Changes to a minibinder against Pseudovibrio PsAD26_00092

The target is the UPF0235 protein PsAD26_00092 from Pseudovibrio.

Target sequence: MAEQERPWKLQADGILITVRLTPRSSKDQVEKIGEQSDSRPLVLARVRAVPEKGAANKAVANLFAKVLSVPKSSAEVIAGSTARIKTLRVYGEPQELQKRLEDHLS

Starting minibinder sequence: NALLFYLFLKGDPAELRRVYRREFRRQNPRAAGDEAAFDAAFHRFMRRNARRDARERRRRRRRRQQQQQQ

The predicted pose of the binder on its target:
Amino acid sequence: MAEQERPWKLQADGILITVRLTPRSSKDQVEKIGEQSDSRPLVLARVRAVPEKGAANKAVANLFAKVLSVPKSSAEVIAGSTARIKTLRVYGEPQELQKRLEDHLS
Amino acid sequence: NALLFYLFLKGDPAELRRVYRREFRRQNPRAAGDEAAFDAAFHRFMRRNARRDARERRRRRRRRQQQQQQ
Repeated sequence: MAEQERPWKLQADGILITVRLTPRSSKDQVEKIGEQSDSRPLVLARVRAVPEKGAANKAVANLFAKVLSVPKSSAEVIAGSTARIKTLRVYGEPQELQKRLEDHLS
Repeated sequence: NALLFYLFLKGDPAELRRVYRREFRRQNPRAAGDEAAFDAAFHRFMRRNARRDARERRRRRRRRQQQQQQ
């Protein structure tokens, strides 16, 4: 059996998360795991921030920092800054970050 | 640098990056405009401080657990 692919990858110094972001939402929320058109998984998130010039990127980074209980500076969008699907880097202890993310999504 | 670590923990991320860039340029005048060198140095700085923060959080957790035993 193939192992279930997760929308994150553990790194030595943290975690990389693939996120689909919905801006201009009624709330800031890390929702659930969804899929791309090619069935690759991603984390669905929504933020109240507008989709302009880094506001949504700052908001989603802050949201994940809160969910993962790390300083705001520890989270940043490192790819997909102008796209709906983004790569978020979160610095920290990778096993702890994964558990916190899994607990939130369960 | 105590100011940089404080900004890492409590400060605004944009301010942290600005203050770090100022210090990077001061220490590396020949690389002042080199964005790749800056990004690499900033990543190393962030990694170091995240490791320090994780160690301190674990130490605080252990102390609280010991105190909660009565």

However plausible they seem, all structures and binding effects here are predicted, not measured.

1. The binder's Phe8 makes a backbone hydrogen bond to target Ser73, and its Arg58 grazes target Glu93 and Glu96. Do F8Q and R58N bring a gain, a loss or no change? A large predicted loss, so the starting design remains the incumbent, the best so far. The variant has no reliable placement on the target. Losing the aromatic ring may matter, but the two changes cannot be separated.

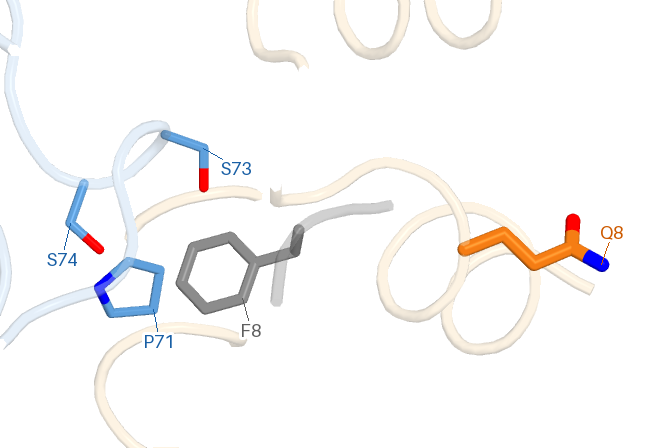
F8Q overlaid on the incumbent's pose, with the old side chain gray, the new one orange, and target Pro71, Ser73 and Ser74 blue. Only one of the repeated predictions is pictured each time, with dashes for its possible hydrogen bonds; the description keeps to bonds found in a majority of the models.

2. Leu16, in the binder's second helix, lightly touches target Ser73. Does L16Q make the binder bind better? No, predicted binding is far worse, and no convincing complex forms. So faint a contact hardly explains this; the leucine may help hold the binder's helices together, a job that suits polar glutamine poorly.

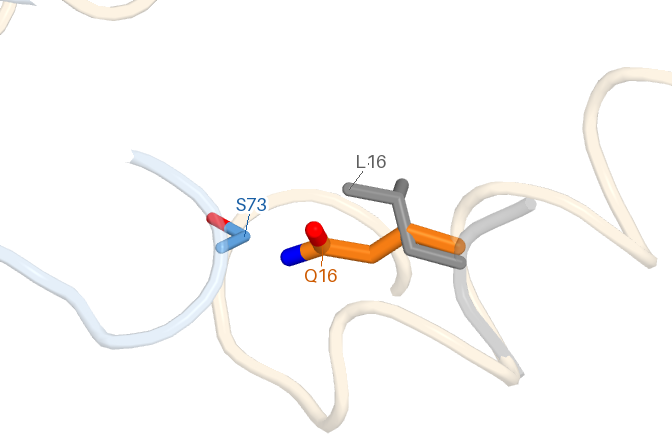
L16Q overlaid on the incumbent's pose, with target Ser73.

3. Leu9, in the binder's first helix, just reaches target Pro71. Is L9P favourable or unfavourable for binding? Strongly unfavourable in the prediction, with no dependable binding position. Proline lacks the backbone amide hydrogen that a helix uses, so it probably distorts the stretch carrying binder Phe8.

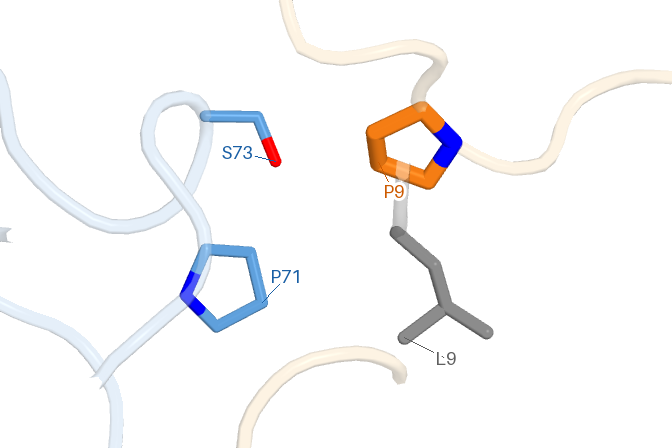
L9P overlaid on the incumbent's pose, with target Pro71 and Ser73.

4. Binder Phe8 has its backbone bond to target Ser73, while His43, in the third helix, hydrogen-bonds to target Arg89 and Tyr91 and rests against the latter. Following F8T and H43S, how does the binder compare with the incumbent? It is predicted to bind far worse, and its placement is uncertain. Small hydroxyl side chains probably cannot fill the space of the rings, though either change could be responsible.

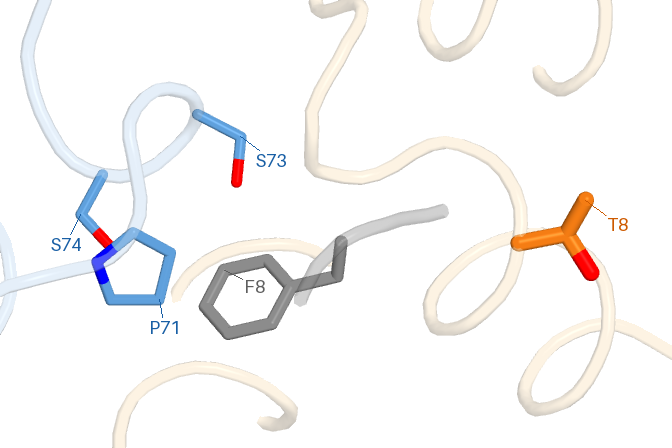
F8T overlaid on the incumbent's pose, with target Pro71, Ser73 and Ser74.

5. F8Y adds a hydroxyl to binder Phe8, the residue with the backbone bond to target Ser73. Is it true that this variant binds more poorly than the incumbent? No, it is predicted to bind better, and F8Y is carried forward. Tyr8 keeps the bond and lies against target Pro71, and the binder shifts. Its Gly11 gains a backbone-to-backbone hydrogen bond with target Ser73, its Arg17 forms a salt bridge with target Glu76, and its Pro13 trades target Lys72 for Glu76. Binder Met46 and Arg47 lose their packing with target Ser73 and Asp13, respectively. Aromatic rings sit well against proline, so the gain plausibly comes from that contact and the new seating.

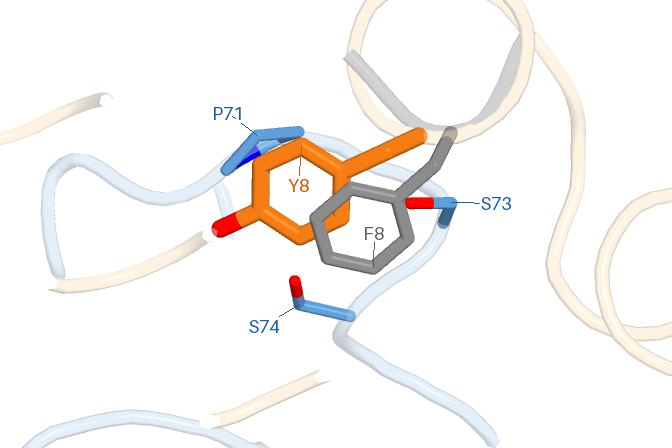
F8Y, with target Pro71, Ser73 and Ser74.

6. In the binder's third helix, Met46 lies against target Ser74 and Tyr91, Arg51 forms a salt bridge with target Glu93, and Asp53 grazes target Pro71. Say we introduce M46L, R51K and D53I: gain, loss or no real change? A large computed loss, leaving no trustworthy pose. Branched leucine may fit target Tyr91 less well than flexible methionine, and lysine may not reproduce arginine's bridge, but no change is tested alone.

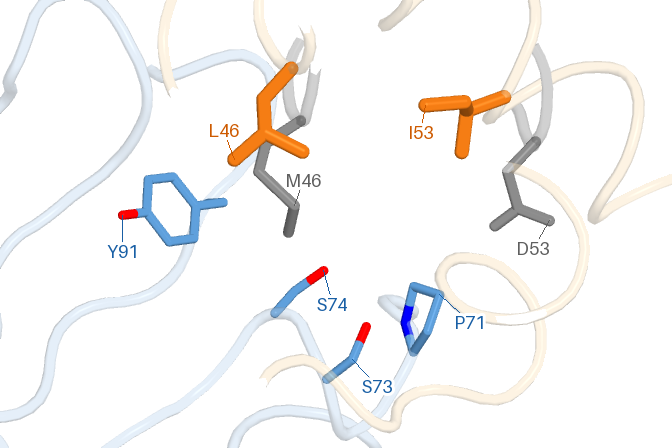
M46L and D53I overlaid on the incumbent's pose, with target Pro71, Ser73, Ser74 and Tyr91.

7. Binder Leu9 brushes target Pro71, binder Arg51 pairs with target Glu93, and binder Arg57 sits near the like charge of target Arg100. Gain, loss or no change from L9F, R51V and R57V? A large loss is predicted, and the variant finds no clear position. Any relief of repulsion is perhaps outweighed by the missing salt bridge, the bulkier residue at position 9, or valine's poor fit to helices.

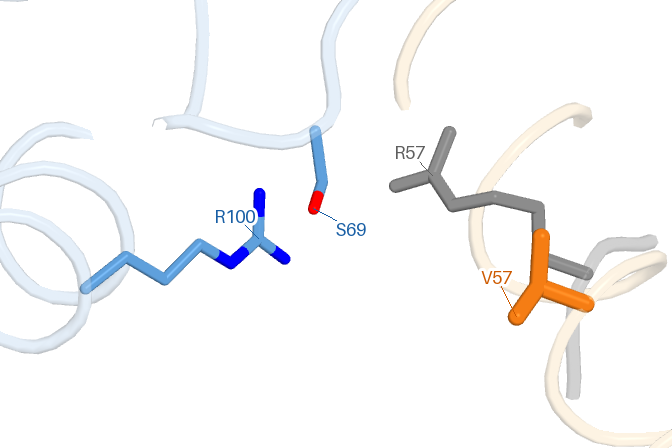
R57V overlaid on the incumbent's pose, with target Ser69 and Arg100.

8. Binder Leu16 now rests on target Ser73, and binder Met46 on target Ser74 and Tyr91. Do L16Y and M46L improve binding? No, modelled binding is far worse, with no reliable complex. Tyrosine may be too large for position 16. M46L again appears in a losing variant, which casts suspicion on it without isolating it.

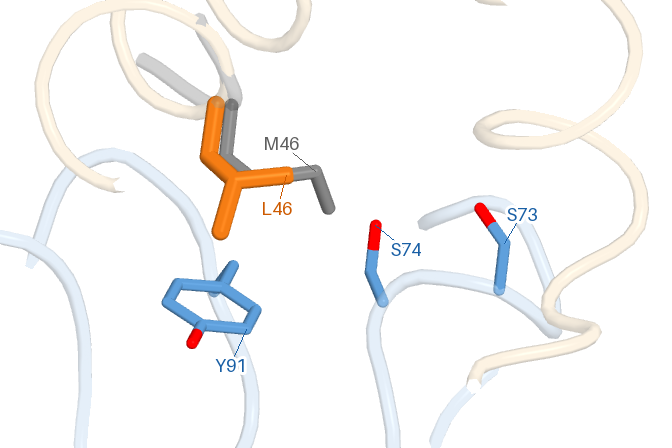
M46L overlaid on the incumbent's pose, with target Ser73, Ser74 and Tyr91.

9. Binder Tyr8 contacts target Pro71 and has the backbone bond to Ser73, while binder Lys10 skims target Lys72. Are Y8N and K10R together favourable or unfavourable? Very unfavourable, by prediction, and the binder cannot be placed with confidence. Since K10R preserves the charge, the lost ring is the likelier cause, consistent with the variants carrying glutamine or threonine at position 8.

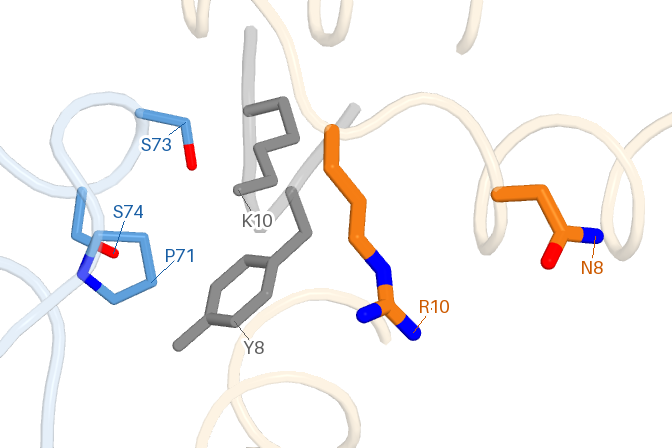
Y8N and K10R overlaid on the incumbent's pose, with target Pro71, Ser73 and Ser74.

10. The binder's loop residue Asp12 grazes target Ser73, its Arg17 pairs with target Glu76 near target Arg89, and its Arg57 lies near target Arg100. After D12A, R17L and R57V, how does it compare with the incumbent? It is expected to bind far worse, and no settled pose emerges. Leucine cannot make the salt bridge, which may cost more than removing like charges saves, though the other changes could contribute.

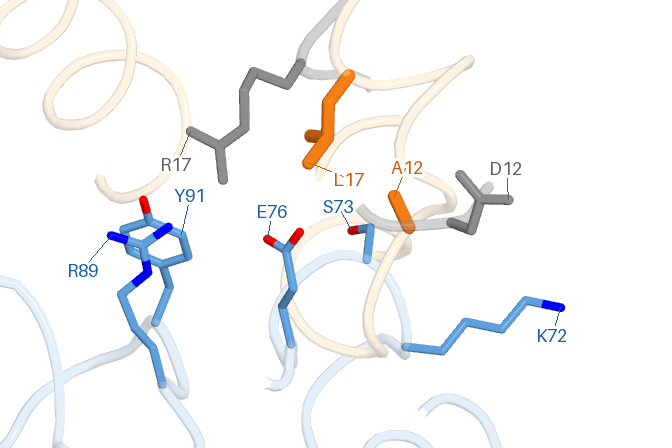
R17L and D12A overlaid on the incumbent's pose, with target Lys72, Ser73, Glu76, Arg89 and Tyr91.

11. Pro13, in the binder's second helix, sits against target Ser73 and Glu76, and Phe42, in the third, against target Tyr91. Would a colleague be justified in expecting poorer binding from P13A and F42Y? No, predicted binding improves, and both changes join the incumbent. Ala13 keeps the proline's contacts, while Tyr42 only brushes target Tyr91. Binder Asp12 gains a salt bridge with target Lys58, and binder Arg47 again meets target Asp13. Alanine may let the adjoining loop settle more freely, but the credit belongs to the pair.

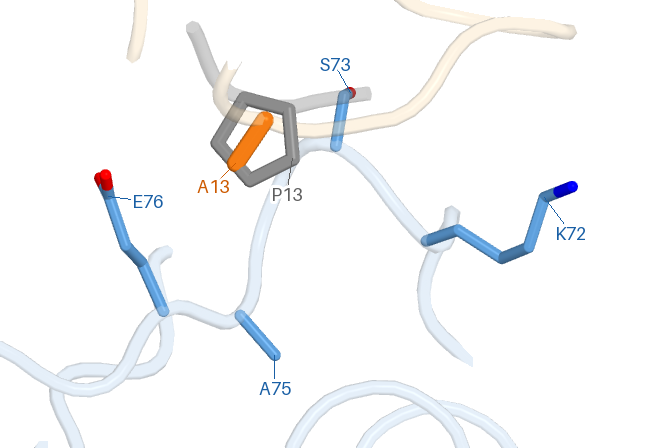
P13A, with target Lys72, Ser73, Ala75 and Glu76.

12. In the binder, loop residue Gly11 bonds backbone to backbone with target Ser73, Gln27 in the second helix has no lasting target contact, and Asp53 grazes target Pro71. Suppose we make G11L, Q27E and D53H: gain, loss or no real change? A predicted gain, and all three are kept. Leu11 retains the backbone bond, Glu27 still has no steady partner, and His53 settles against target Pro71. Binder Tyr8 adds a hydrogen bond to target Ser74, and binder Ala50 packs against target Tyr91. Another ring beside the target's proline is an appealing explanation, though no variant isolates it.

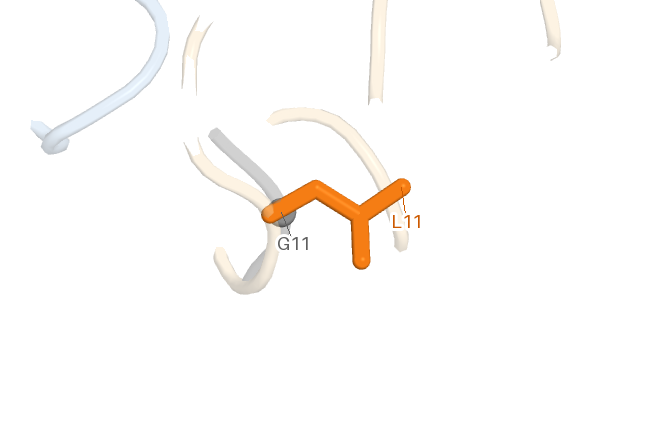
G11L, with no target residue near enough to be drawn.

13. Ala54, in the binder's third helix, just reaches target Glu93. Gain, loss or no change from A54V? Essentially no predicted change, so the incumbent stays. Val54 skims target Glu93 and Glu96, and binder Arg58 gains a salt bridge with that Glu96. A little more hydrocarbon probably offers little to these charged residues.

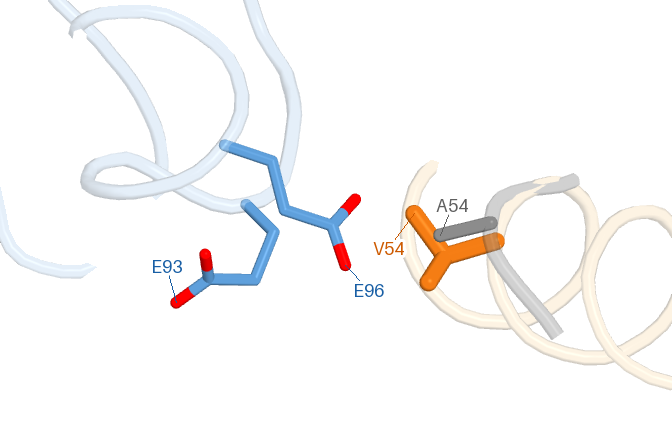
A54V, with target Glu93 and Glu96.

14. Binder Leu16 still lies against target Ser73. Does L16N make binding stronger? No, it is predicted to be far weaker. Asn16 keeps the contact, but binder Arg17 loses both its bridge to target Glu76 and its closeness to target Arg89. New packing by binder Tyr8 on target Ser73 and binder Leu9 on target Pro71 does not compensate, nor does a bridge from binder Arg58 to target Glu93. As with glutamine, a polar residue here may unsettle the second helix.

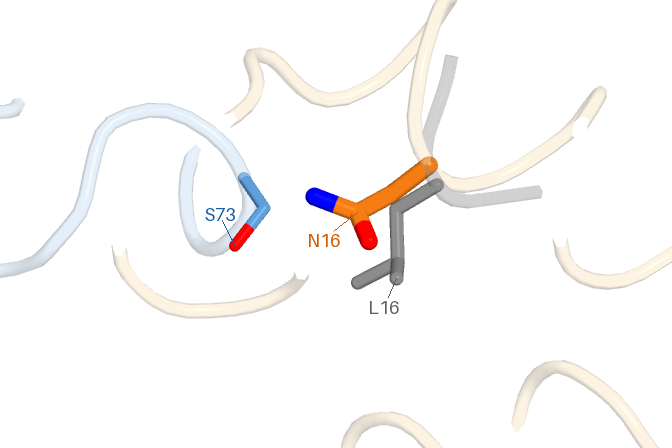
L16N, with target Ser73.

15. Binder Asp12 and Arg17 form salt bridges with target Lys58 and Glu76, respectively, and binder Ala50 sits against target Tyr91. Is the combination of D12E, R17H and A50K favourable or unfavourable? It is computed to be highly unfavourable, with no credible bound arrangement. Glutamate lengthens one bridging residue, histidine is shorter than arginine and mostly uncharged, and lysine may crowd the target's tyrosine. Any of these could account for the loss.

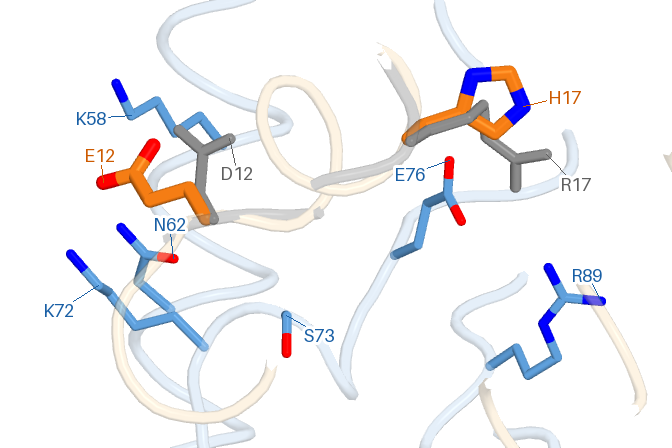
D12E and R17H overlaid on the incumbent's pose, with target Lys58, Asn62, Lys72, Ser73, Glu76 and Arg89.

16. Binder Leu11 holds target Ser73 through their backbones. Following L11W, how does the binder compare with the incumbent? It is predicted to bind worse, so leucine stays. Trp11 preserves the bond, and binder Arg58 gains a salt bridge with target Glu96. These contacts do not explain the loss.

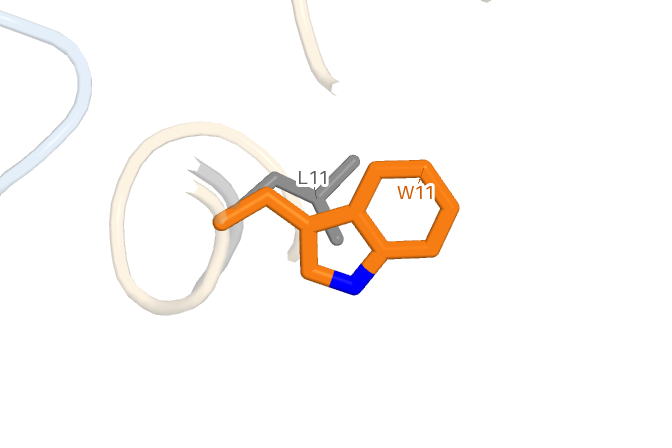
L11W, with no target residue near enough to be drawn.

17. The binder's Arg22, in the second helix, and Arg30, in a loop, make no sustained target contact, while its Ala54 brushes target Glu93. Is it true that R22L, R30A and A54V weaken binding? No, predicted binding is comparable, and the incumbent stays. Leu22 and Ala30 find no steady partners, and Val54 still only brushes target Glu93. Binder Arg57 gains a hydrogen bond to the backbone of target Ser69, and binder Arg58 a salt bridge with target Glu96. The level result suggests that these outlying contacts add little.

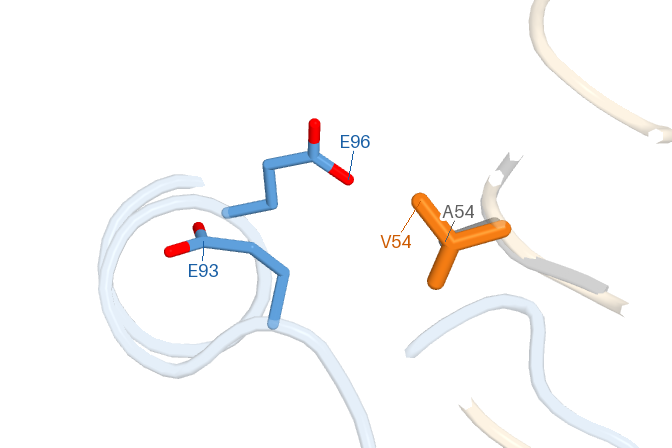
A54V, with target Glu93 and Glu96.

The best design overall is variant 12, which carries F8Y, G11L, P13A, Q27E, F42Y and D53H. It is predicted to bind far better than the start, with a confidently modelled interface.

Final sequence: NALLFYLYLKLDAAELRRVYRREFRRENPRAAGDEAAFDAAYHRFMRRNARRHARERRRRRRRRQQQQQQ

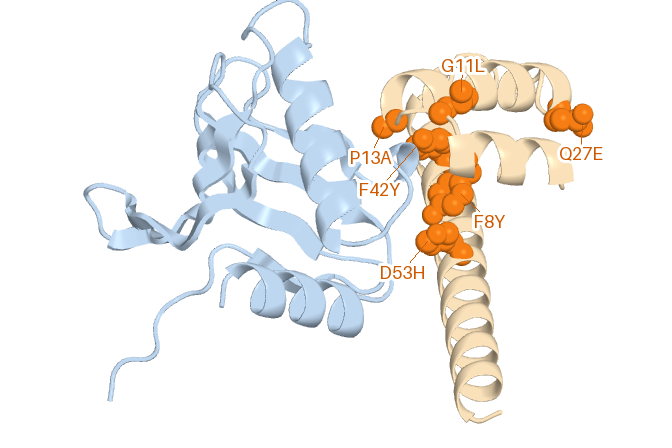
The whole final complex, with the target pale blue, the binder pale orange, and side chains that differ from the start as orange spheres.

What does this target want from a binder? The predictions favour one that covers both the target's Pro71 to Ser74 stretch and its Tyr91. At the first site, they favour tyrosine at binder position 8, which packs against target Pro71 and hydrogen-bonds to target Ser73 and Ser74. Binder His53 also meets that proline, while the backbone of binder Leu11 bonds to target Ser73. A small Ala13 and an aliphatic Leu16 on the binder pack against the same serine.

At target Tyr91, the favoured binder offers a hydrogen-bonding ring in His43, which also bonds to target Asp13, along with a flexible, nonpolar Met46 and a small Ala50. Complementary charges complete the interface, with binder Asp12 facing target Lys58 and binder Arg17 facing target Glu76.

The predictions most directly disfavour polar amides at binder position 16, proline at 9 and, less severely, tryptophan at 11. Combined changes also caution against removing the ring at 8 or replacing binder Arg17, His43, Met46, Ala50 or Arg51. An added salt bridge from binder Arg58 brings no evident predicted benefit, so a new contact alone is not a sign of a better design.